Side-chain swaps in a nanobody against a Bacillus YopX domain protein

The target was a YopX protein domain-containing protein from Bacillus, and the sequence used may represent just one domain of it. The binder was a 114-residue nanobody (VHH).

Target sequence: MIKFNYFDEESNRMVSWSELCSNENFEIRAFEDGLFLFDMSRRDECGYEYEMKGTFYLFSGKKDMHNREIYDGHLMHVKGHSVPFIVTLQEGSFMLEAKDNTLSMALSPYQSDEIEIAGDIYQLV

Starting nanobody: DVQLQESGGGLVQAGGSLRLSCAASGSISDFLNKGWWRQAPGKEREFVARIVYRDRIFLADSVKGRFTISIDSAENTLALQMNRLKPEDTAVYYCFASDEGTYWGQGTQVTVSS

Predicted structure:
């Protein structure tokens, strides 16, 4: 299943897939160079449709021990490891990269009861 | 516990430049979020700039085009280059770094005279 979250730079907020789908003002457009998110309730300073600034984070297809969906950019606690890991998408594969750069592992072998979402890379003050 | 120490503040005339530095007791690059907030007298703290994860940079609109945030890996410092300073930039500037918790420096005074 292809779905994603969107980090909105202006509001400094992660917009869930559910909100992207349910907000009638959000429109995702595909161009040759990628996907872009527009807010159809707004116009830019030139009067054009408002292109939001942000980043899409792909769903990994996996869930954590609380049945929460794991996305690219999530911070994870992994059983057997004291250091947290970051979910990254590298050359078509979801990886767990230790925050201290000591280890990189594939996400796919882990069972849900071995991994827990602890936040994301945008954890704020 | 992580300790953060700002330096580089001072008095400067409008249009001038300052470079703030933030030294960390641990590796500054290892924090998911690191950056700067500022507080002018009698006002609430205001976001200035941050680096998220490896190299994602966010700047407040009021400082875009004038301020640059960077990490000096060799010195293990977070830097804020402030150009074309205005009296409105007068504030105490605080370095922060965060993961699951947030650490703040003690602040450095920047004063911009007209």

The target site combined strand residues, including Phe7, Asn12, Thr55, Ile86 and Glu97, with loop residues, including Glu9, Lys99 and the C-terminal stretch from Ile121 to Val125. Numbering is sequential along each chain and follows no antibody scheme. All structures and binding effects were model predictions, so experiments might show otherwise. The starting nanobody, which could not be placed on the target with confidence, served as the first lead.

1. The swap F58R, in CDR2, was predicted to be beneficial. With Phe58 the binder had no reliable placement, whereas Arg58 donated a hydrogen bond to target Thr55. A long, polar side chain probably supplied an anchor that a phenyl ring could not. This variant became the current lead.

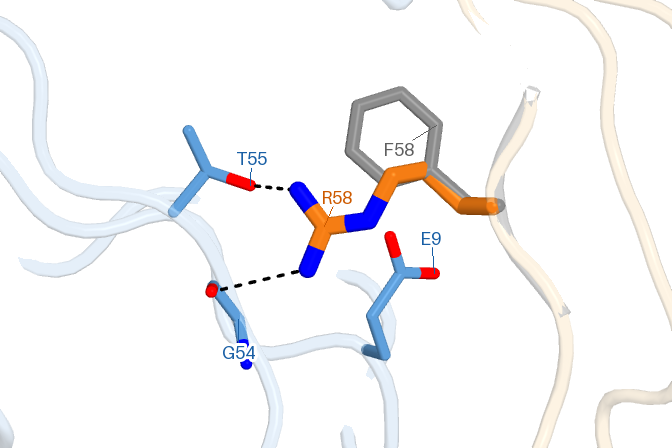
F58R near target Glu9, Gly54 and Thr55, with the old binder overlaid on the new pose, the old side chain gray, the new one orange and target residues blue. Here and below, any dashes link polar atoms that lie close in one sampled model; the discussion ignores those that don't recur across predictions.

2. R54G in CDR2 and S98D in CDR3 together scored far below the current lead. Binder Arg54 had formed a salt bridge with target Glu97, and Ser98 had rested against target Gln123. The variant had no dependable pose, perhaps through the lost charge pair or the added carboxylate, and was discarded.

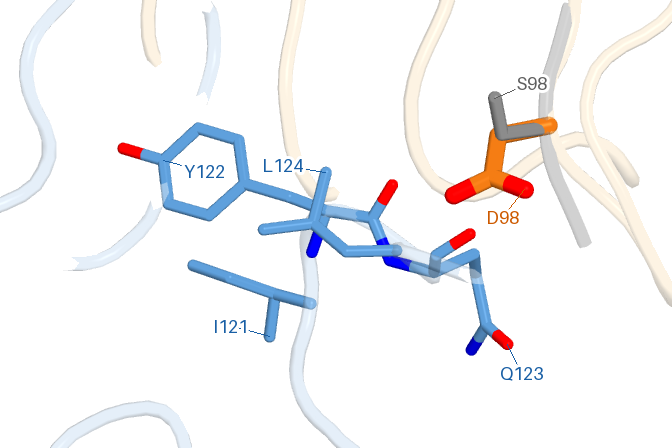
S98D beside target Ile121 to Leu124, overlaid on the earlier pose.

3. With L32G in CDR1 and E100K in CDR3, the modelled interface deteriorated sharply. Binder Leu32 had nestled against target Lys99, Ile121 and Gln123, while Glu100 only grazed Gln123 and Val125. No convincing complex remained. Losing leucine's nonpolar bulk was a plausible cause, although the charge reversal could also have contributed.

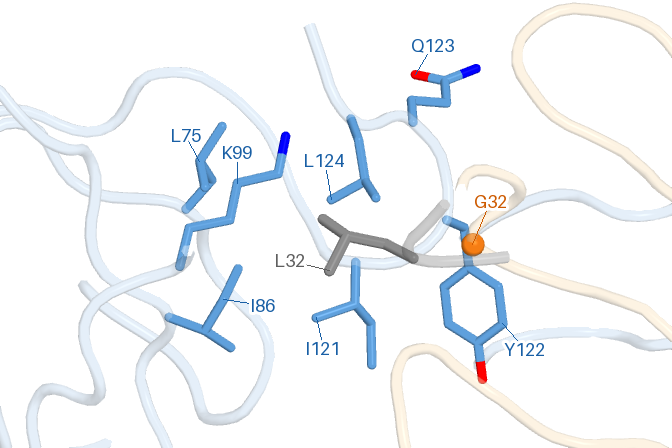
L32G among target Leu75, Ile86, Lys99 and Ile121 to Leu124.

4. The next round combined R54H in CDR2 with T102A in CDR3, and the modelled interface improved greatly. Binder His54 gave up the salt bridge to target Glu97 and merely brushed Lys99 and Asn101. Ala102 lightly touched target Leu124, where threonine had lightly touched Gln123.

Elsewhere, binder Asp99 lost its salt bridge with target Lys99, but Glu100 and Gly101 gained main-chain hydrogen bonds to the backbone of target Gln123. A better-seated CDR3 may have outweighed the lost charge pairs, though neither swap could be credited alone. Both were carried forward in the new lead.

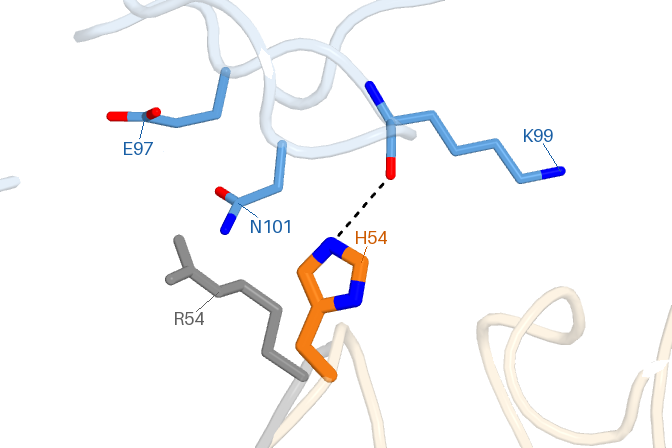
R54H beside target Glu97, Lys99 and Asn101.

5. The reversions H54R and R58F were computed to be strongly unfavorable. Binder Arg54 regained target Glu97 and hydrogen-bonded to Asn101. Arg58, however, had paired with target Glu9 and hydrogen-bonded to Thr55 and the Gly54 backbone, whereas Phe58 simply lay against Glu9 and Tyr122.

The pose shifted. Binder Leu32 left target Gln123 and gained Leu75 and Ile86, and Asp30 gained a backbone hydrogen bond to Lys99. Binder Asn33 lost its bond to the target Tyr122 backbone, and Trp37 lost contact with Asn12. The gains apparently did not compensate, and the lead was retained.

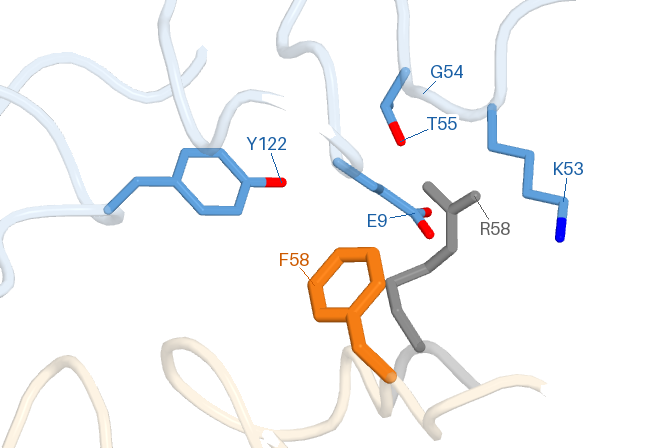
R58F near target Glu9, Lys53, Gly54, Thr55 and Tyr122.

6. A variant carrying R50L in CDR2 and E100A in CDR3 was predicted to bind much more weakly. Binder Arg50 had lain against target Phe7, formed a salt bridge with Glu9 and hydrogen-bonded to Asn12. Leucine could supply neither polar interaction, and the placement became uncertain. Alanine could in principle have kept Glu100's backbone bond, so suspicion fell mainly on position 50.

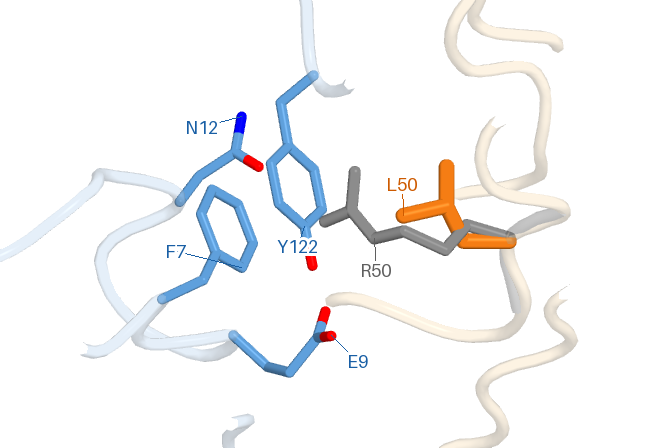
R50L near target Phe7, Glu9, Asn12 and Tyr122, overlaid on the earlier pose.

7. L32N and Y53F, in CDR1 and CDR2, scored far below the current lead. Binder Leu32 and Tyr53 had shared target Ile121, with the tyrosine also covering Ile86 and Thr88. The variant could not be docked reliably. A polar amide may have suited this largely nonpolar patch poorly, but the missing tyrosine hydroxyl could not be excluded as a cause.

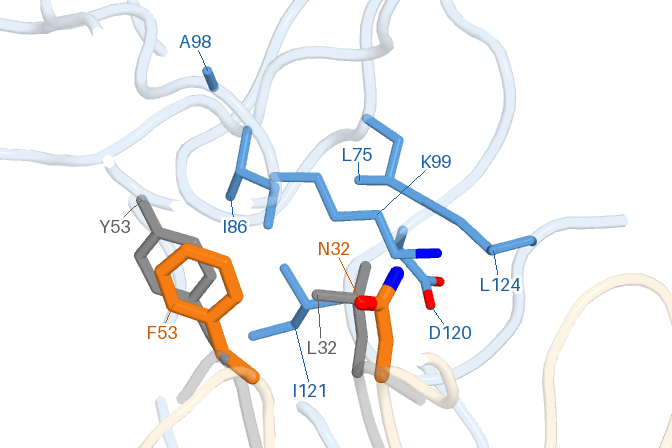
Y53F and L32N near target Leu75, Ile86, Lys99 and Ile121.

8. I57T, in CDR2, was predicted to be essentially neutral. Neither side chain made lasting contact with the target, which probably explained the tolerance. Binder Leu32 picked up a contact with target Ile86, without evident benefit, and the lead kept Ile57.

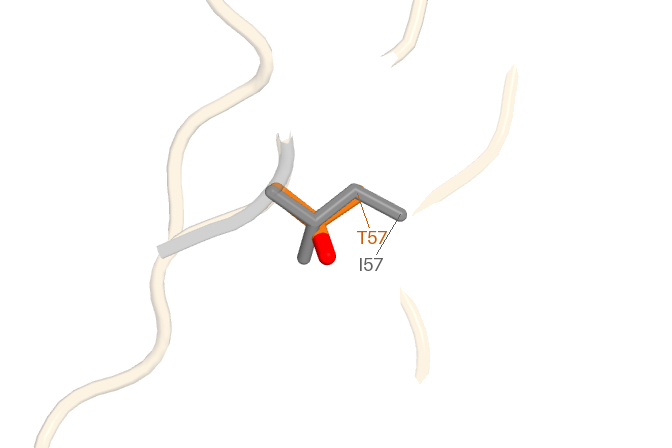
I57T, with no target residue close enough to be drawn.

9. Pairing R50Y with S98D was computed to be highly unfavorable. Tyrosine could not reproduce binder Arg50's salt bridge to target Glu9, and aspartate put a charge where Ser98 had fitted against target Gln123. No credible pose emerged. Both positions had now been changed in other unfavorable pairs, but neither had been tested alone.

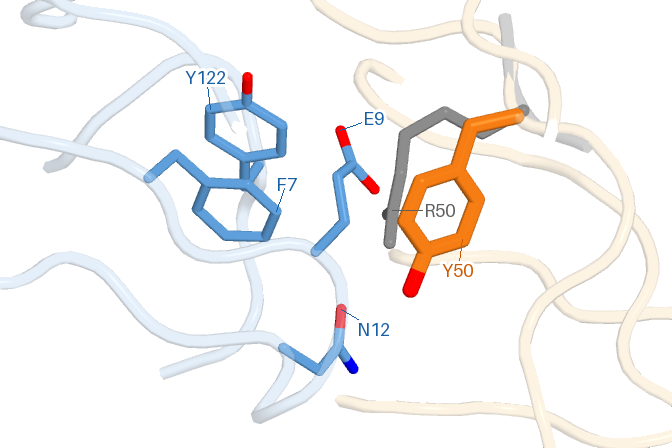
R50Y near target Phe7, Glu9, Asn12 and Tyr122, overlaid on the earlier pose.

10. With the CDR3 swap D99G, the modelled interface deteriorated. Both residues only skimmed target Gln123, yet neighboring Glu100 and Gly101 lost their backbone hydrogen bonds to it, while binder Leu32 gained contact with target Ile86. Glycine's flexibility may have loosened the loop, suggesting that Asp99 mattered more for shape than for direct contact. The swap was dropped.

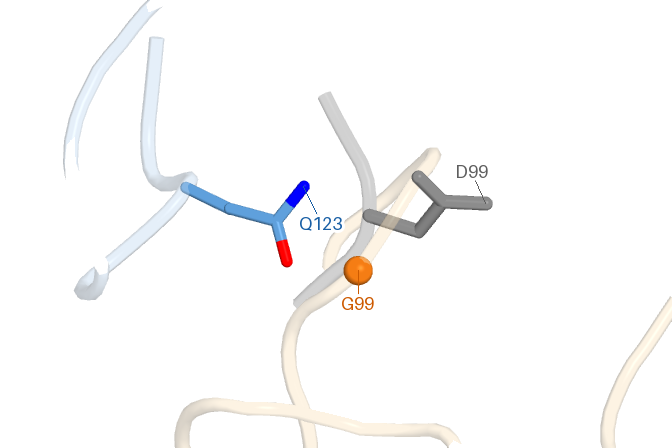
D99G beside target Gln123.

11. N33R, in CDR1, was predicted to be severely deleterious. Binder Asn33 had sat against target Tyr122 and hydrogen-bonded to its backbone, whereas the arginine variant found no settled position. Arginine also donates hydrogen bonds, but it was probably too long for a spot so close to the target's main chain.

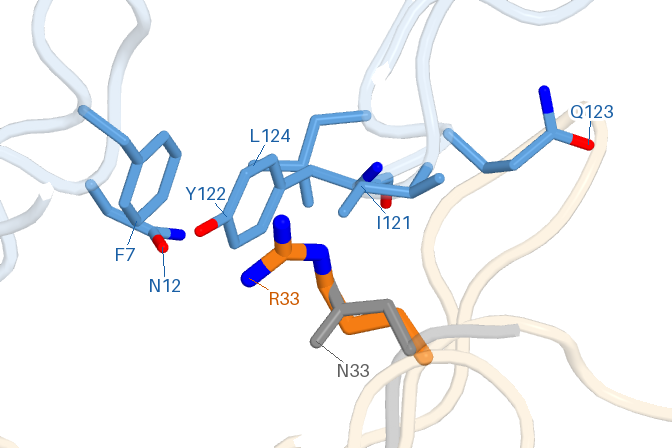
N33R near target Phe7, Asn12 and Ile121 to Leu124, overlaid on the earlier pose.

12. The combination of N33Y and S98Q scored far below the current lead. Both swaps enlarged small binder residues that had lain against target Tyr122 and Gln123, respectively, and the complex could no longer be modelled with confidence. Crowding along this stretch was a reasonable explanation, though either swap might have been responsible.

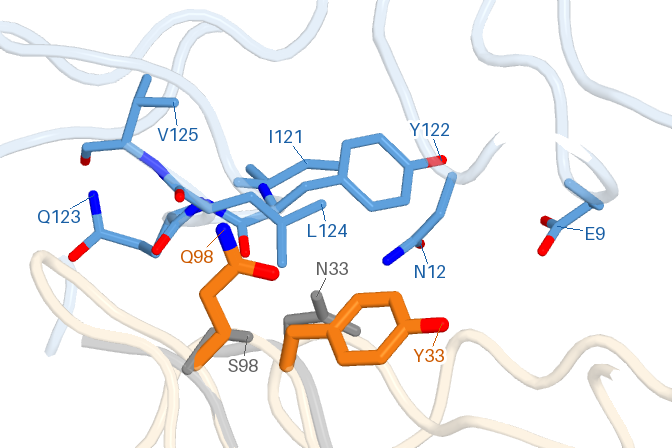
N33Y and S98Q near target Glu9, Asn12 and Ile121 to Val125, overlaid on the earlier pose.

13. The Y53R variant was predicted to bind far more weakly. Binder Tyr53 had spread its ring over target Ile86, Thr88 and Ile121, and with arginine no trustworthy pose was found. A flexible, charged chain was presumably a poor cover for these branched, mostly nonpolar side chains.

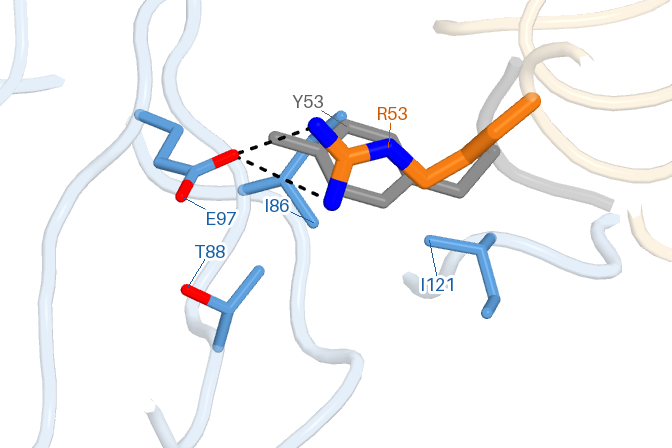
Y53R near target Ile86, Thr88, Glu97 and Ile121.

14. R58Y was computed to be very unfavorable. The binder lost its defined placement, and with it Arg58's network to target Glu9, Gly54 and Thr55. This single swap supported the lesson of the first round: an aromatic ring, even one with a hydroxyl, seemed unable to replace the charge and hydrogen-bond donors of arginine.

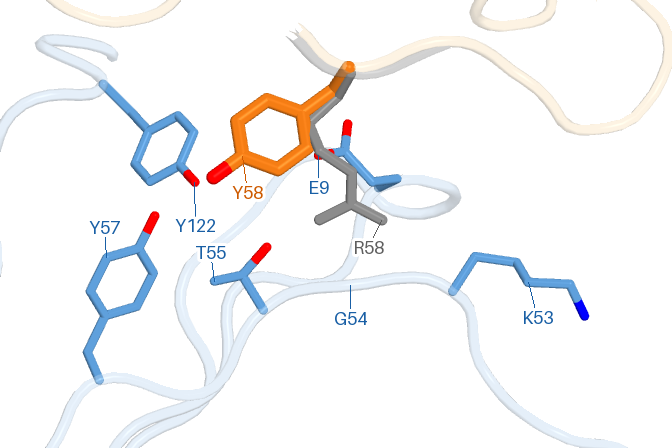
R58Y near target Glu9, Gly54, Thr55 and Tyr122, overlaid on the earlier pose.

15. When N33L was joined with H54Q, the modelled interface deteriorated drastically. Leucine is close to asparagine in size, but its side chain could not hydrogen-bond to the target Tyr122 backbone. Binder His54 had made only glancing contact with target Lys99 and Asn101. Position 33 was therefore the likelier, though unproven, reason that the pose became unreliable.

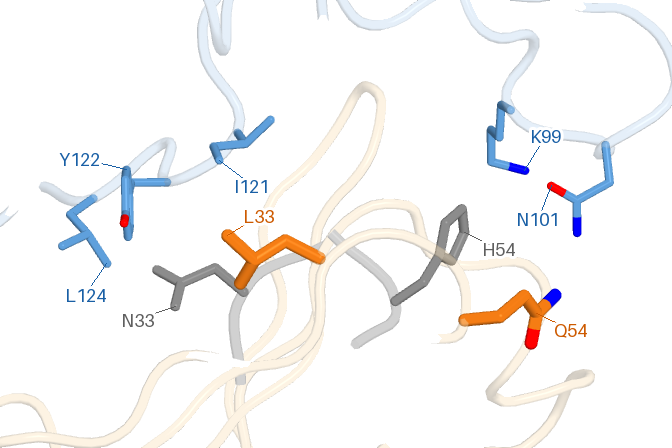
N33L and H54Q near target Lys99, Asn101, Ile121, Tyr122 and Leu124.

16. H54Y together with E100M was predicted to be strongly deleterious. Binder His54 had hardly engaged the target, and Glu100 had bonded to target Gln123 through main-chain atoms that methionine also possesses. Those contacts did not explain why the variant lacked a convincing pose.

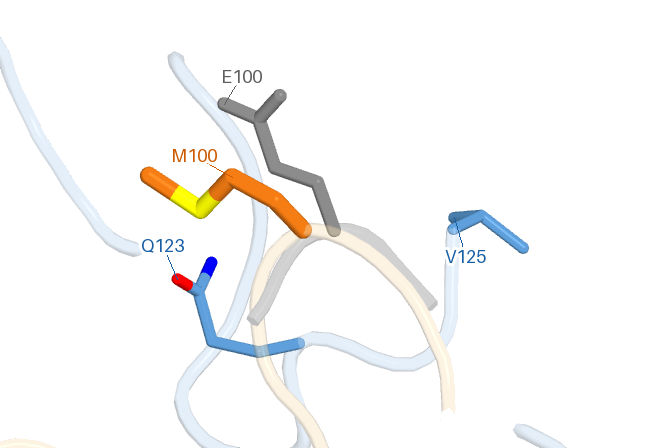
E100M beside target Gln123 and Val125, overlaid on the earlier pose.

17. L32V and R58Q together scored far below the current lead. Valine shortened the binder side chain that had reached target Lys99, Ile121 and Gln123, while glutamine removed the charge that had paired with target Glu9. No reliable complex was obtained. Earlier rounds implicated the loss of Arg58, but valine's share remained unknown.

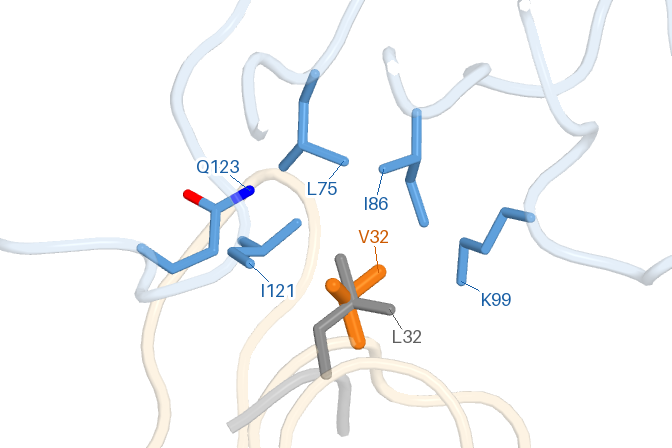
L32V near target Leu75, Ile86, Lys99, Ile121 and Gln123.

The best design overall was the lead from round 4, carrying F58R, R54H and T102A. It scored far above the start, although its predicted interface was only moderately confident.

Final nanobody: DVQLQESGGGLVQAGGSLRLSCAASGSISDFLNKGWWRQAPGKEREFVARIVYHDRIRLADSVKGRFTISIDSAENTLALQMNRLKPEDTAVYYCFASDEGAYWGQGTQVTVSS

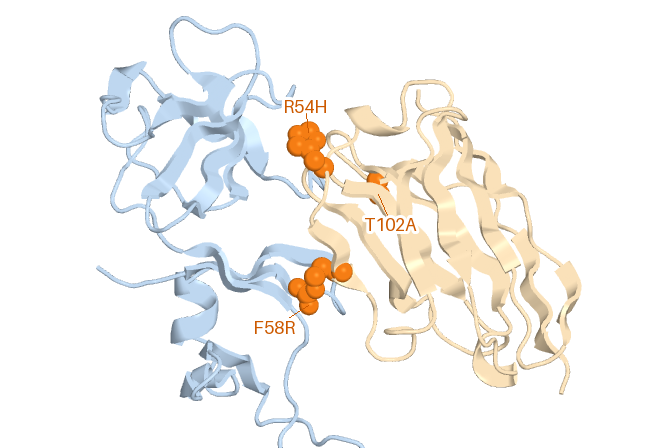
The final complex, with the target pale blue, the binder pale orange and the side chains that differ from the start as orange spheres.

Against this target, the predictions favored positive, hydrogen-bonding side chains around Glu9. Binder Arg58 paired with that residue and reached Gly54 and Thr55, while Arg50, changed only in paired swaps, engaged Glu9, Phe7 and Asn12. Framework residues Trp37, Phe47 and Asp61 added contacts with target Asn12, Glu9 and Lys53, respectively. Around target Ile121, the favored binder offered nonpolar surface from Leu32, Val52 and the ring of Tyr53, which also covered Ile86 and Thr88.

Along target Tyr122 and Gln123, the predictions favored compact polar residues, binder Asn33 and Ser98, and a CDR3 able to bond backbone to backbone through Glu100 and Gly101. His54 and Ala102 were favored as a pair, even at the cost of the salt bridge to target Glu97, and position 57 tolerated threonine. The clearest changes to avoid were an aromatic ring at binder position 58, arginine at 33 or 53, and glycine at 99.